# Fitting a helical minibinder to a cupin domain protein

This site poses a mixed chemical problem: acidic side chains on a helix and nearby loops lie beside glycine, proline and threonine residues that offer exposed backbone and small nonpolar surfaces. The target is a cupin domain protein from the Terrabacteria group, and its partner is a 76-residue minibinder with three helices.

Target sequence: MTGMSPAAGYRPTGSPTRFRDHGKRPYVVDIHEAAIANPNFRTAIWTGEYLQVTLMSINPGDEIGLEIHPDTDQFLRIEQGCGIVEMGRRPEQPEYIRQIGEDDAIMIPAGYYHNLTNTGHVPIKLYSIYAPPHHPRGTVHRTQEEAMEAEEHH

Starting binder: DEEAMNNRFRERWREKGATEEQIEAMVAVRKRIGALKKELKAVSDAGNDLARRDQVREELIAAQKELRLLQLEASQ

Predicted starting complex, target first:
């Protein structure tokens, strides 16, 4: 069972078609199942000209990390887990704080600082839509630390 | 590797103008966050002490807020 080819950029396991960026082509996916199965902190699965879809997994006690996107609205849909979302115009004190759980949608206007913290005991599984796209096509962040480092580059 | 990650973190914050005192305060909190994540995983996997699991999760959340506040201060 070791006939895999590493030379083609193939990931050894856990890399089904739904974890590749299919952007700019027609694509249909069971996005609930994809979000649940996603092992990465962030996986871009469809990057087009006007929107980008990513999957995220956030371990208990972890957070996305405080972010701001000056030119991009963001939508998140919670497929598993529970937590707290914080949003505001200033980074030091959120103006809008809500508990969230399965089936909740979170709309984050461009220019708002925001963070999502997993206050539960299972991973939060979600998908996110950026309009317009924010991350490079095909982005994969295995961990929160990788994502934080990517955001800090100029 | 945790030490390598913390060294990259130190370098980034030096480039941003943080003092060595500020940087080491942030790194100390980062190390505590790492320890809390390991403990949370262990107690969650064991599944026999839900009160401790919840306590460690709350401590982890609080530590992450502490780090964020230190980073905001260091950003001037």
């Amino acid at each position: 069972m070791t006939g895999m080819s590493p030379a083609a950029g193939y990931r050894p396991t856990g890399s089904p078609t739904r974890f590749r960026d299919h952007g700019k082509r027609p694509y249909v996916v069971d996005i609930h199942e994809a979000a649940i199965a996603n092992p990465n902190f962030r996986t871009a699965i469809w990057t087009g000209e006007y929107l980008q879809v990513t999957l995220m997994s956030i371990n208990p006690g972890d957070e996305i990390g405080l972010e701001i996107h000056p030119d991009t609205d963001q939508f998140l849909r919670i497929e598993q887990g529970c937590g707290i979302v914080e949003m505001g115009r200033r980074p030091e004190q959120p103006e809008y704080i809500r508990q969230i759980g399965e089936d909740d949608a979170i709309m984050i206007p461009a220019g708002y600082y925001h963070n999502l913290t997993n206050t539960g005991h299972v991973p939060i599984k979600l998908y996110s839509i950026y309009a317009p796209p924010h991350h490079p096509r095909g982005t994969v962040h295995r961990t929160q630390e990788e994502a934080m480092e990517a955001e800090e580059h100029h | 590797d945790e030490e390598a990650m913390n060294n990259r973190f130190r370098e980034r914050w030096r480039e941003k103008g943080a003092t060595e005192e500020q940087i080491e305060a942030m790194v100390a909190v980062r190390k505590r966050i790492g320890a809390l994540k390991k403990e949370l995983k262990a107690v969650s996997d064991a599944g026999n002490d839900l009160a401790r699991r919840d306590q460690v999760r709350e401590e982890l959340i609080a530590a992450q807020k502490e780090l964020r506040l230190l980073q905001l201060e260091a950003s001037q």

All structures and binding outcomes here are predictions, with no experimental measurements behind them. Each variant is compared with the parent sequence, the best design up to that point.

## R30Y/Q64K

Does predicted binding rise after R30Y/Q64K? No, it falls sharply. In the parent sequence, binder Q64 on helix 3 hydrogen-bonds to the backbone of target G61 and rests against target E63, while R30 on binder helix 2 has no steady partner. The variant cannot be placed reliably on the target, and neither mutation can be blamed alone.

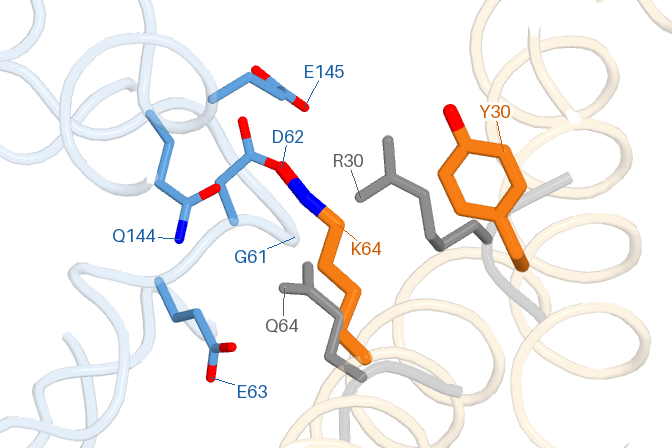
Q64K and R30Y near target G61, E63 and E145, with old side chains gray, new ones orange and target residues blue. Throughout, dashed lines are the polar contacts of just the one model drawn; a bond that most other predictions lack is treated as absent in the text.

## I61T/R68Q

Is I61T/R68Q predicted to bind more strongly or more weakly than the parent sequence? Much more weakly. On binder helix 3, I61 covers target G61, T117 and T119, while R68 forms a salt bridge with target E63 and touches target L66. Threonine offers less nonpolar surface and glutamine has no charge, so either could explain why no dependable binding position emerges.

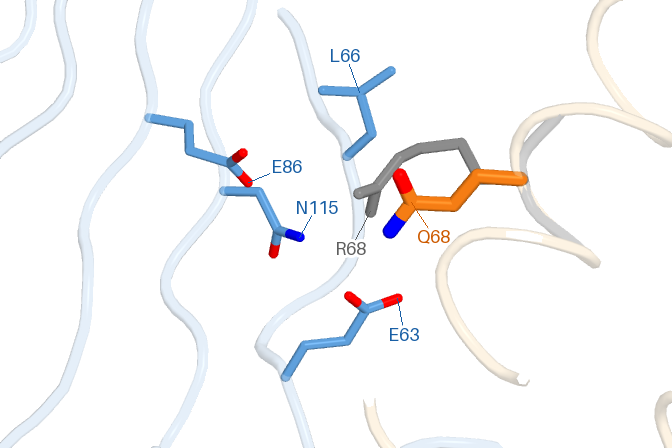
R68Q, overlaid on the parent pose, near target E63 and L66.

## R30H

What is the computed verdict on R30H: tighter, looser or the same? Looser. Binder R30, on helix 2, makes no persistent target contact in the parent sequence, yet histidine leaves the docking uncertain. The contacts do not explain this, though a long, positive side chain may suit the acidic surface nearby.

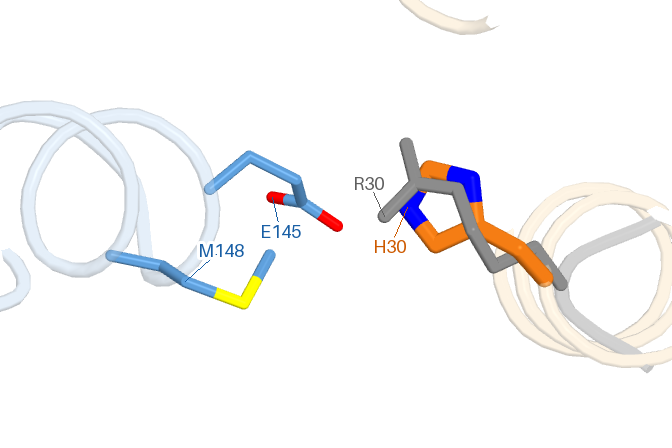
R30H beside target E145 and M148.

## L60P

Does L60P strengthen or weaken the modelled complex? It weakens it greatly. Binder L60 lies against target G61, and with proline there the binder finds no clear placement. Proline lacks the backbone NH needed for helical hydrogen bonding, so it probably distorts helix 3 as well as removing leucine's packing surface.

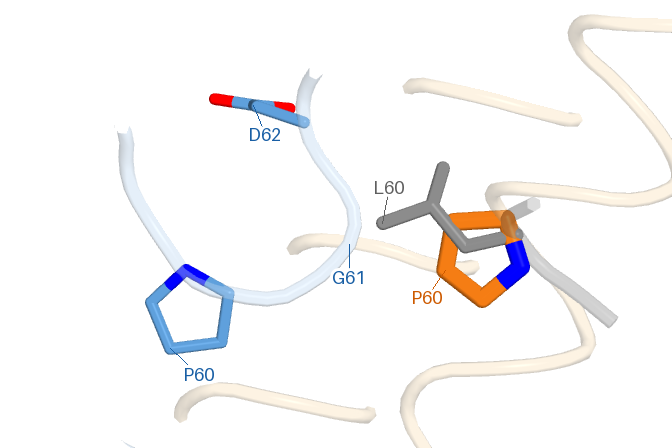
L60P, overlaid on the parent pose, beside target P60, G61 and D62.

## R12M/K37L

Is R12M/K37L tolerated without loss of predicted affinity? No, the loss is large. R12 on binder helix 1 forms salt bridges with target E149 and E152, and K37 on binder helix 2 pairs with target D62. Both replacements are uncharged, and the complex becomes poorly defined. Lost charge pairing is a plausible cause, but this variant cannot say at which position.

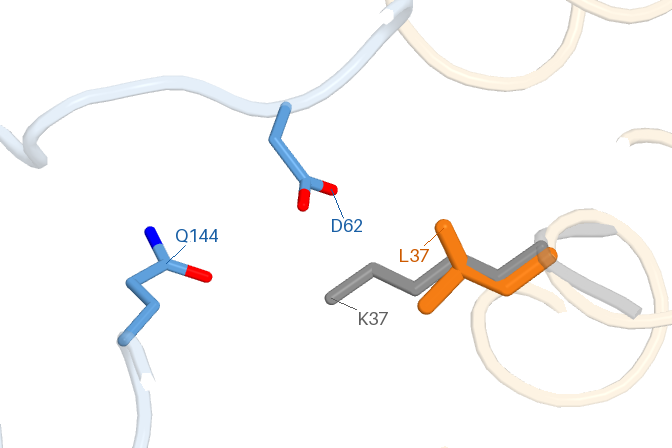
K37L, overlaid on the parent pose, near target D62 and Q144.

## R12M

Does predicted binding rise with R12M alone? No, it stays about flat. Methionine on binder helix 1 gives up the salt bridges to target E149 and E152 but still leans on E152, which may be enough here. By inference, K37L drives the previous loss, alone or in combination. R12M is not carried forward.

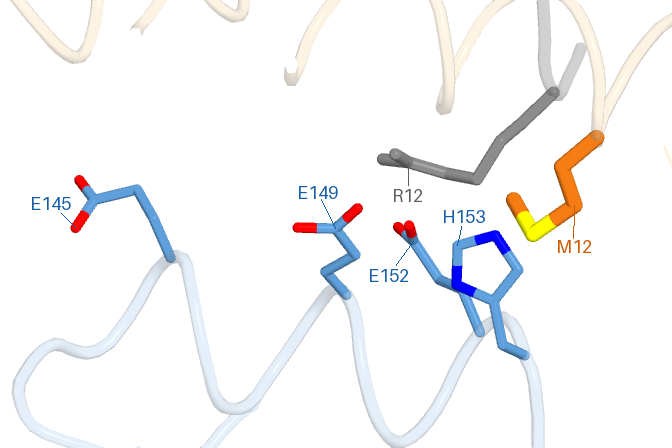
R12M among target E145, E149, E152 and H153.

## M5F/L60V

Is M5F/L60V a stronger or weaker predicted binder than the parent sequence? Far weaker. M5 on binder helix 1 touches target E145, and L60 on binder helix 3 touches target G61, whereas the variant has no trustworthy pose. Phenylalanine is bulkier and stiffer than methionine, and valine is shorter than leucine and less suited to helices. Either change could spoil the fit.

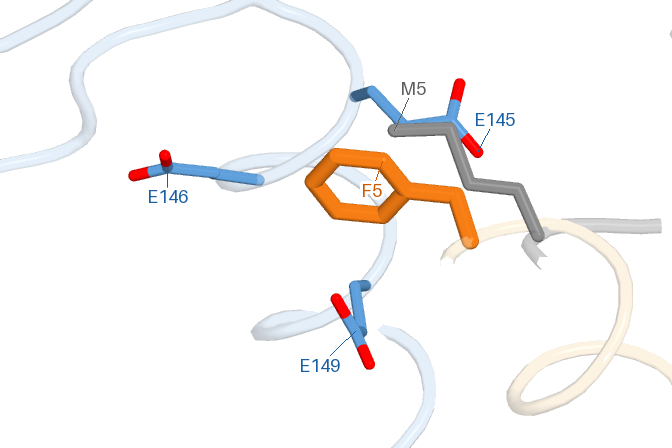
M5F near target E145, E146 and E149.

## K37H

Is binding expected to be tighter, looser or the same with K37H? Looser. K37 on binder helix 2 pairs with target D62, but the variant docks differently, with histidine against target C82. Histidine is shorter and mostly neutral, so it probably cannot maintain a salt bridge that helps position the binder.

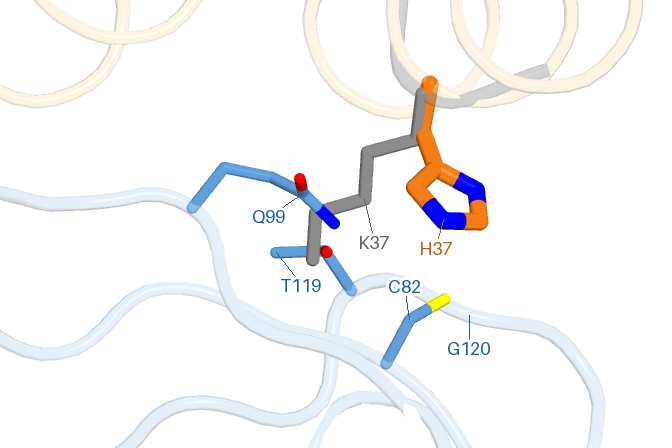
K37H, with the parent binder overlaid on the new pose, near target C82, Q99 and T119.

## L60Q/R68L

Does L60Q/R68L strengthen or weaken the predicted complex? It weakens it severely. On binder helix 3, a polar amide replaces the leucine against target G61, and a leucine replaces the arginine paired with target E63. No reliable arrangement results. Each mutation plausibly mismatches its surroundings, though their effects are not separated.

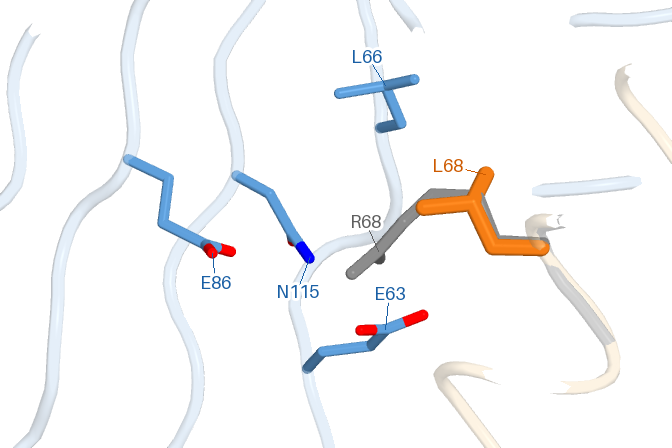
R68L, overlaid on the parent pose, near target E63 and L66.

## M5V/R30I

Can the binder take M5V/R30I without losing computed affinity? No, it loses a great deal. Binder M5 reaches target E145 from helix 1, binder R30 on helix 2 has no fixed partner, and the variant's placement is unresolved. Both new side chains branch close to the backbone, which may cost reach and helix stability, and R30I also removes a positive charge.

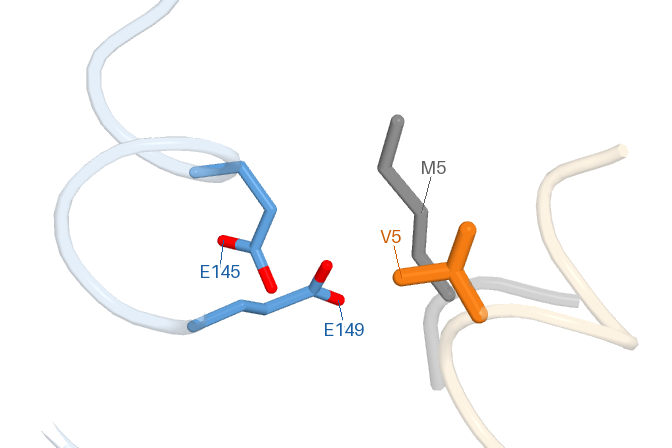
M5V, overlaid on the parent pose, beside target E145 and E149.

## S44Y/S75A

Does modelled binding rise after S44Y/S75A? No, it drops steeply. Neither binder serine, S44 on helix 2 or S75 on helix 3, consistently touches the target, and the variant lacks a convincing pose. The contacts offer no explanation, and crowding by the larger tyrosine is only a possibility.

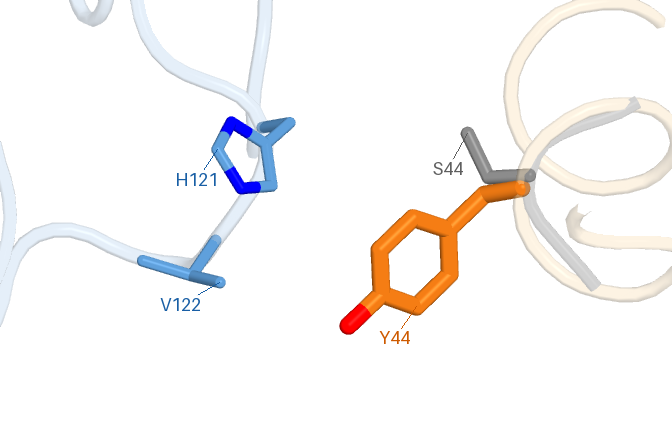
S44Y, overlaid on the parent pose, near target H121 and V122.

## Q64N

Is Q64N predicted to be a stronger or weaker binder than the parent sequence? Stronger. Asparagine on binder helix 3 keeps the hydrogen bond to the backbone of target G61 and the contact with target E63. Unchanged partners do not explain the gain, but an amide shorter by one methylene may do the same job with less flexibility to lose. Q64N joins the parent sequence.

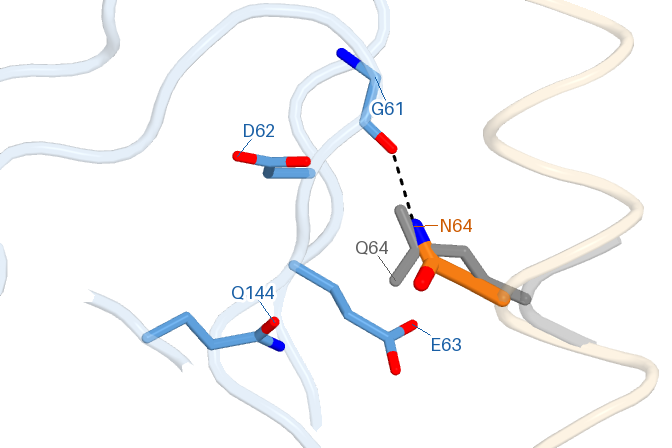
Q64N beside target G61, D62 and E63.

## E11V/R53F

What is the computed verdict on E11V/R53F: tighter, looser or the same? Tighter. On binder helix 3, R53 touches target H121, whereas F53 lies against both H121 and target P60. Binder D54 also gains a hydrogen bond to H121. Position 11 on binder helix 1 has no steady target contact before or after.

Aromatic rings pack well against proline and histidine, which offers a possible reason, but neither mutation is tested alone. Both are carried forward.

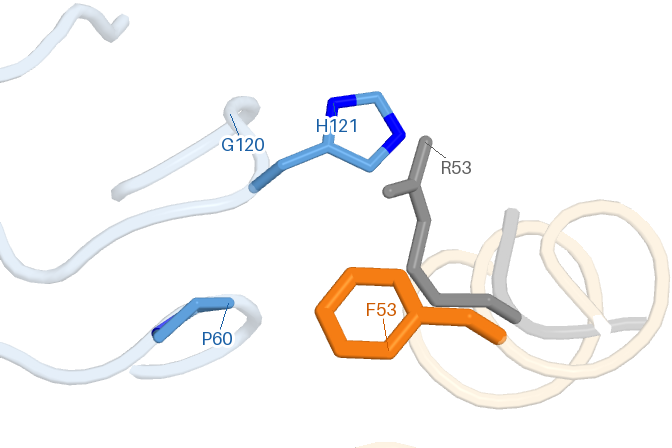
R53F near target P60, G120 and H121.

## R8L/L40D

Does R8L/L40D strengthen or weaken the modelled complex? It weakens it greatly. R8 on binder helix 1 forms a salt bridge with target E149, and L40 on binder helix 2 covers target P60. The variant has no well-defined docking. Leucine cannot pair charges, and aspartate brings negative charge to a nonpolar contact on an acidic site, so both may contribute.

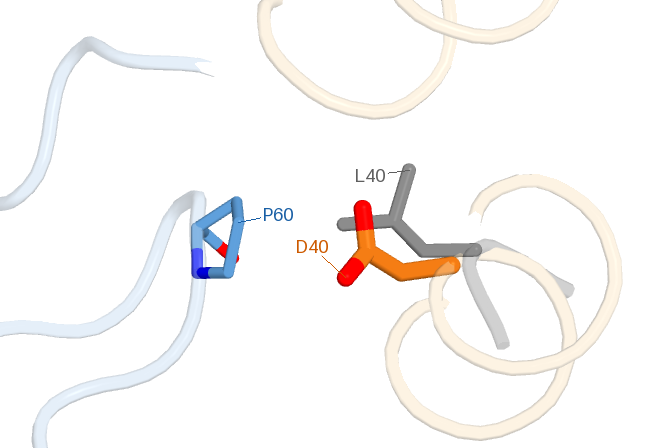
L40D, overlaid on the parent pose, beside target P60.

## E58D/Q71K

Is E58D/Q71K tolerated without loss of predicted affinity? Yes, and predicted affinity even improves. On binder helix 3, Q71 hydrogen-bonds to target E152 in the current parent sequence, and K71 turns this into a salt bridge. Binder W13 also gains a hydrogen bond and packing with E152, while binder position 58, also on helix 3, remains without a steady partner.

Better charge matching is a reasonable inference, although E58D may contribute. Both mutations enter the parent sequence.

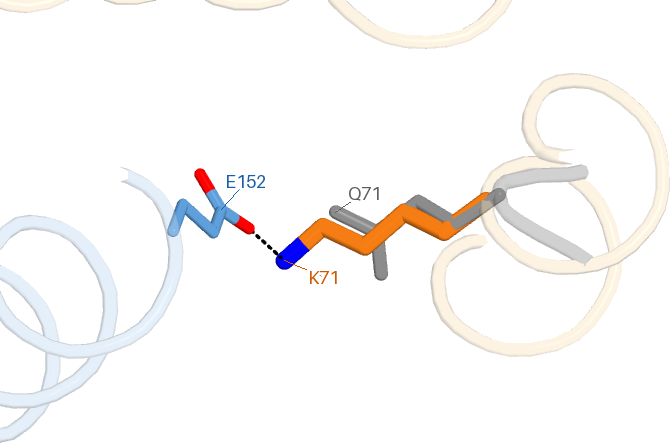
Q71K beside target E152.

## K37F/R57H

Does predicted binding rise after K37F/R57H? No, it falls a long way. K37 on binder helix 2 pairs with target D62. R57 on binder helix 3 lies along target P60 and T119 and hydrogen-bonds to the T119 backbone. The variant cannot be positioned with confidence, perhaps because rings reproduce neither the charge nor the flexible reach of these side chains.

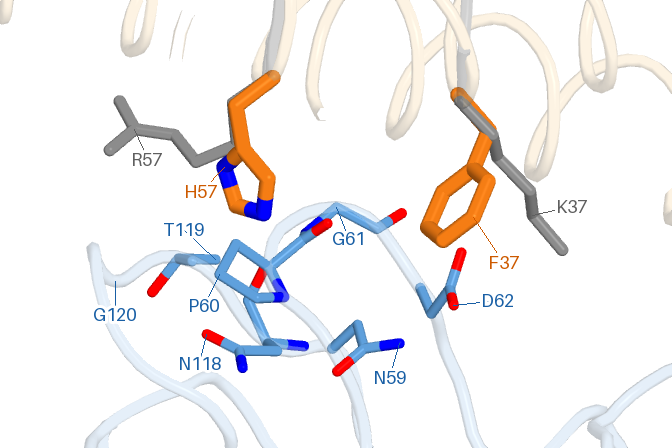
R57H and K37F, overlaid on the parent pose, near target P60, D62 and T119.

## F53H/I61N

Is binding expected to be tighter, looser or the same with F53H/I61N? Looser. On binder helix 3, H53 keeps target H121 but loses target P60. Binder N61 still touches target G61 and adds hydrogen bonds to the backbone of G61 and target N118, but gives up packing against target T117 and T119. Binder D54 gains packing with H121.

The new polar contacts may not repay the lost nonpolar surface and the cost of shedding water. The parent sequence stays.

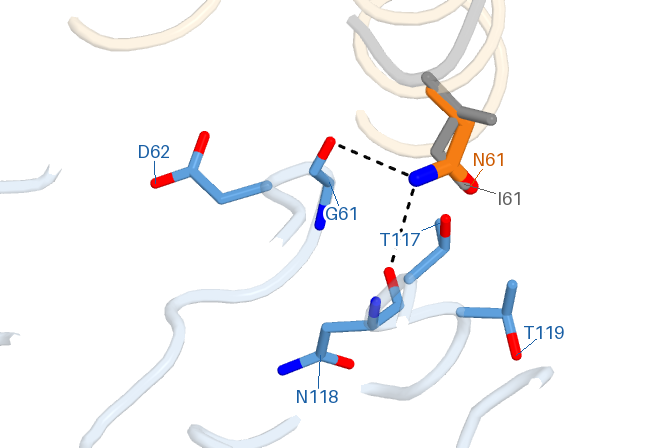
I61N among target G61, T117, N118 and T119.

## E11V/R53F/E58D/Q64N/Q71K

The best design overall carries these mutations and is predicted to bind far better than the start, with a confidently modelled interface.

Final binder: DEEAMNNRFRVRWREKGATEEQIEAMVAVRKRIGALKKELKAVSDAGNDLARFDQVRDELIAANKELRLLKLEASQ

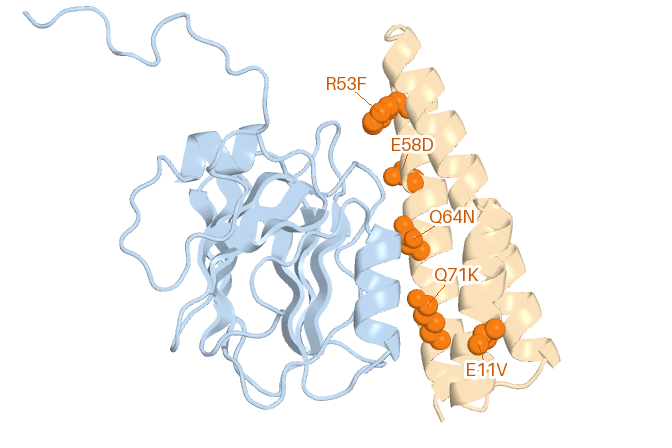
The whole final complex, with the target pale blue, the binder pale orange and side chains that differ from the start as orange spheres.

## What this target wants from a binder

The predictions favor long, positive side chains facing the target's acids. Binder K37 pairs with target D62, binder R68 with target E63, binder R8 with target E149, and binder K71 with target E152. Binder R30 pairs with target E145 in the final model, which may explain its sensitivity to replacement. Single mutations support K37 and R30 most directly, while binder position 12 accepts methionine.

Along the target's loops, the predictions favor nonpolar packing: an aromatic ring at binder position 53, leucines at 40 and 60, and isoleucine at 61. Binder R57 and N64 supply hydrogen bonds to the target backbone, with asparagine preferred over glutamine at 64.

The predictions argue against proline within helix 3 and histidine at binder positions 30 or 37. Less certainly, since these mutations come in pairs, they also discourage removing the charge at binder positions 8, 57 or 68 and putting polar side chains at the packing positions.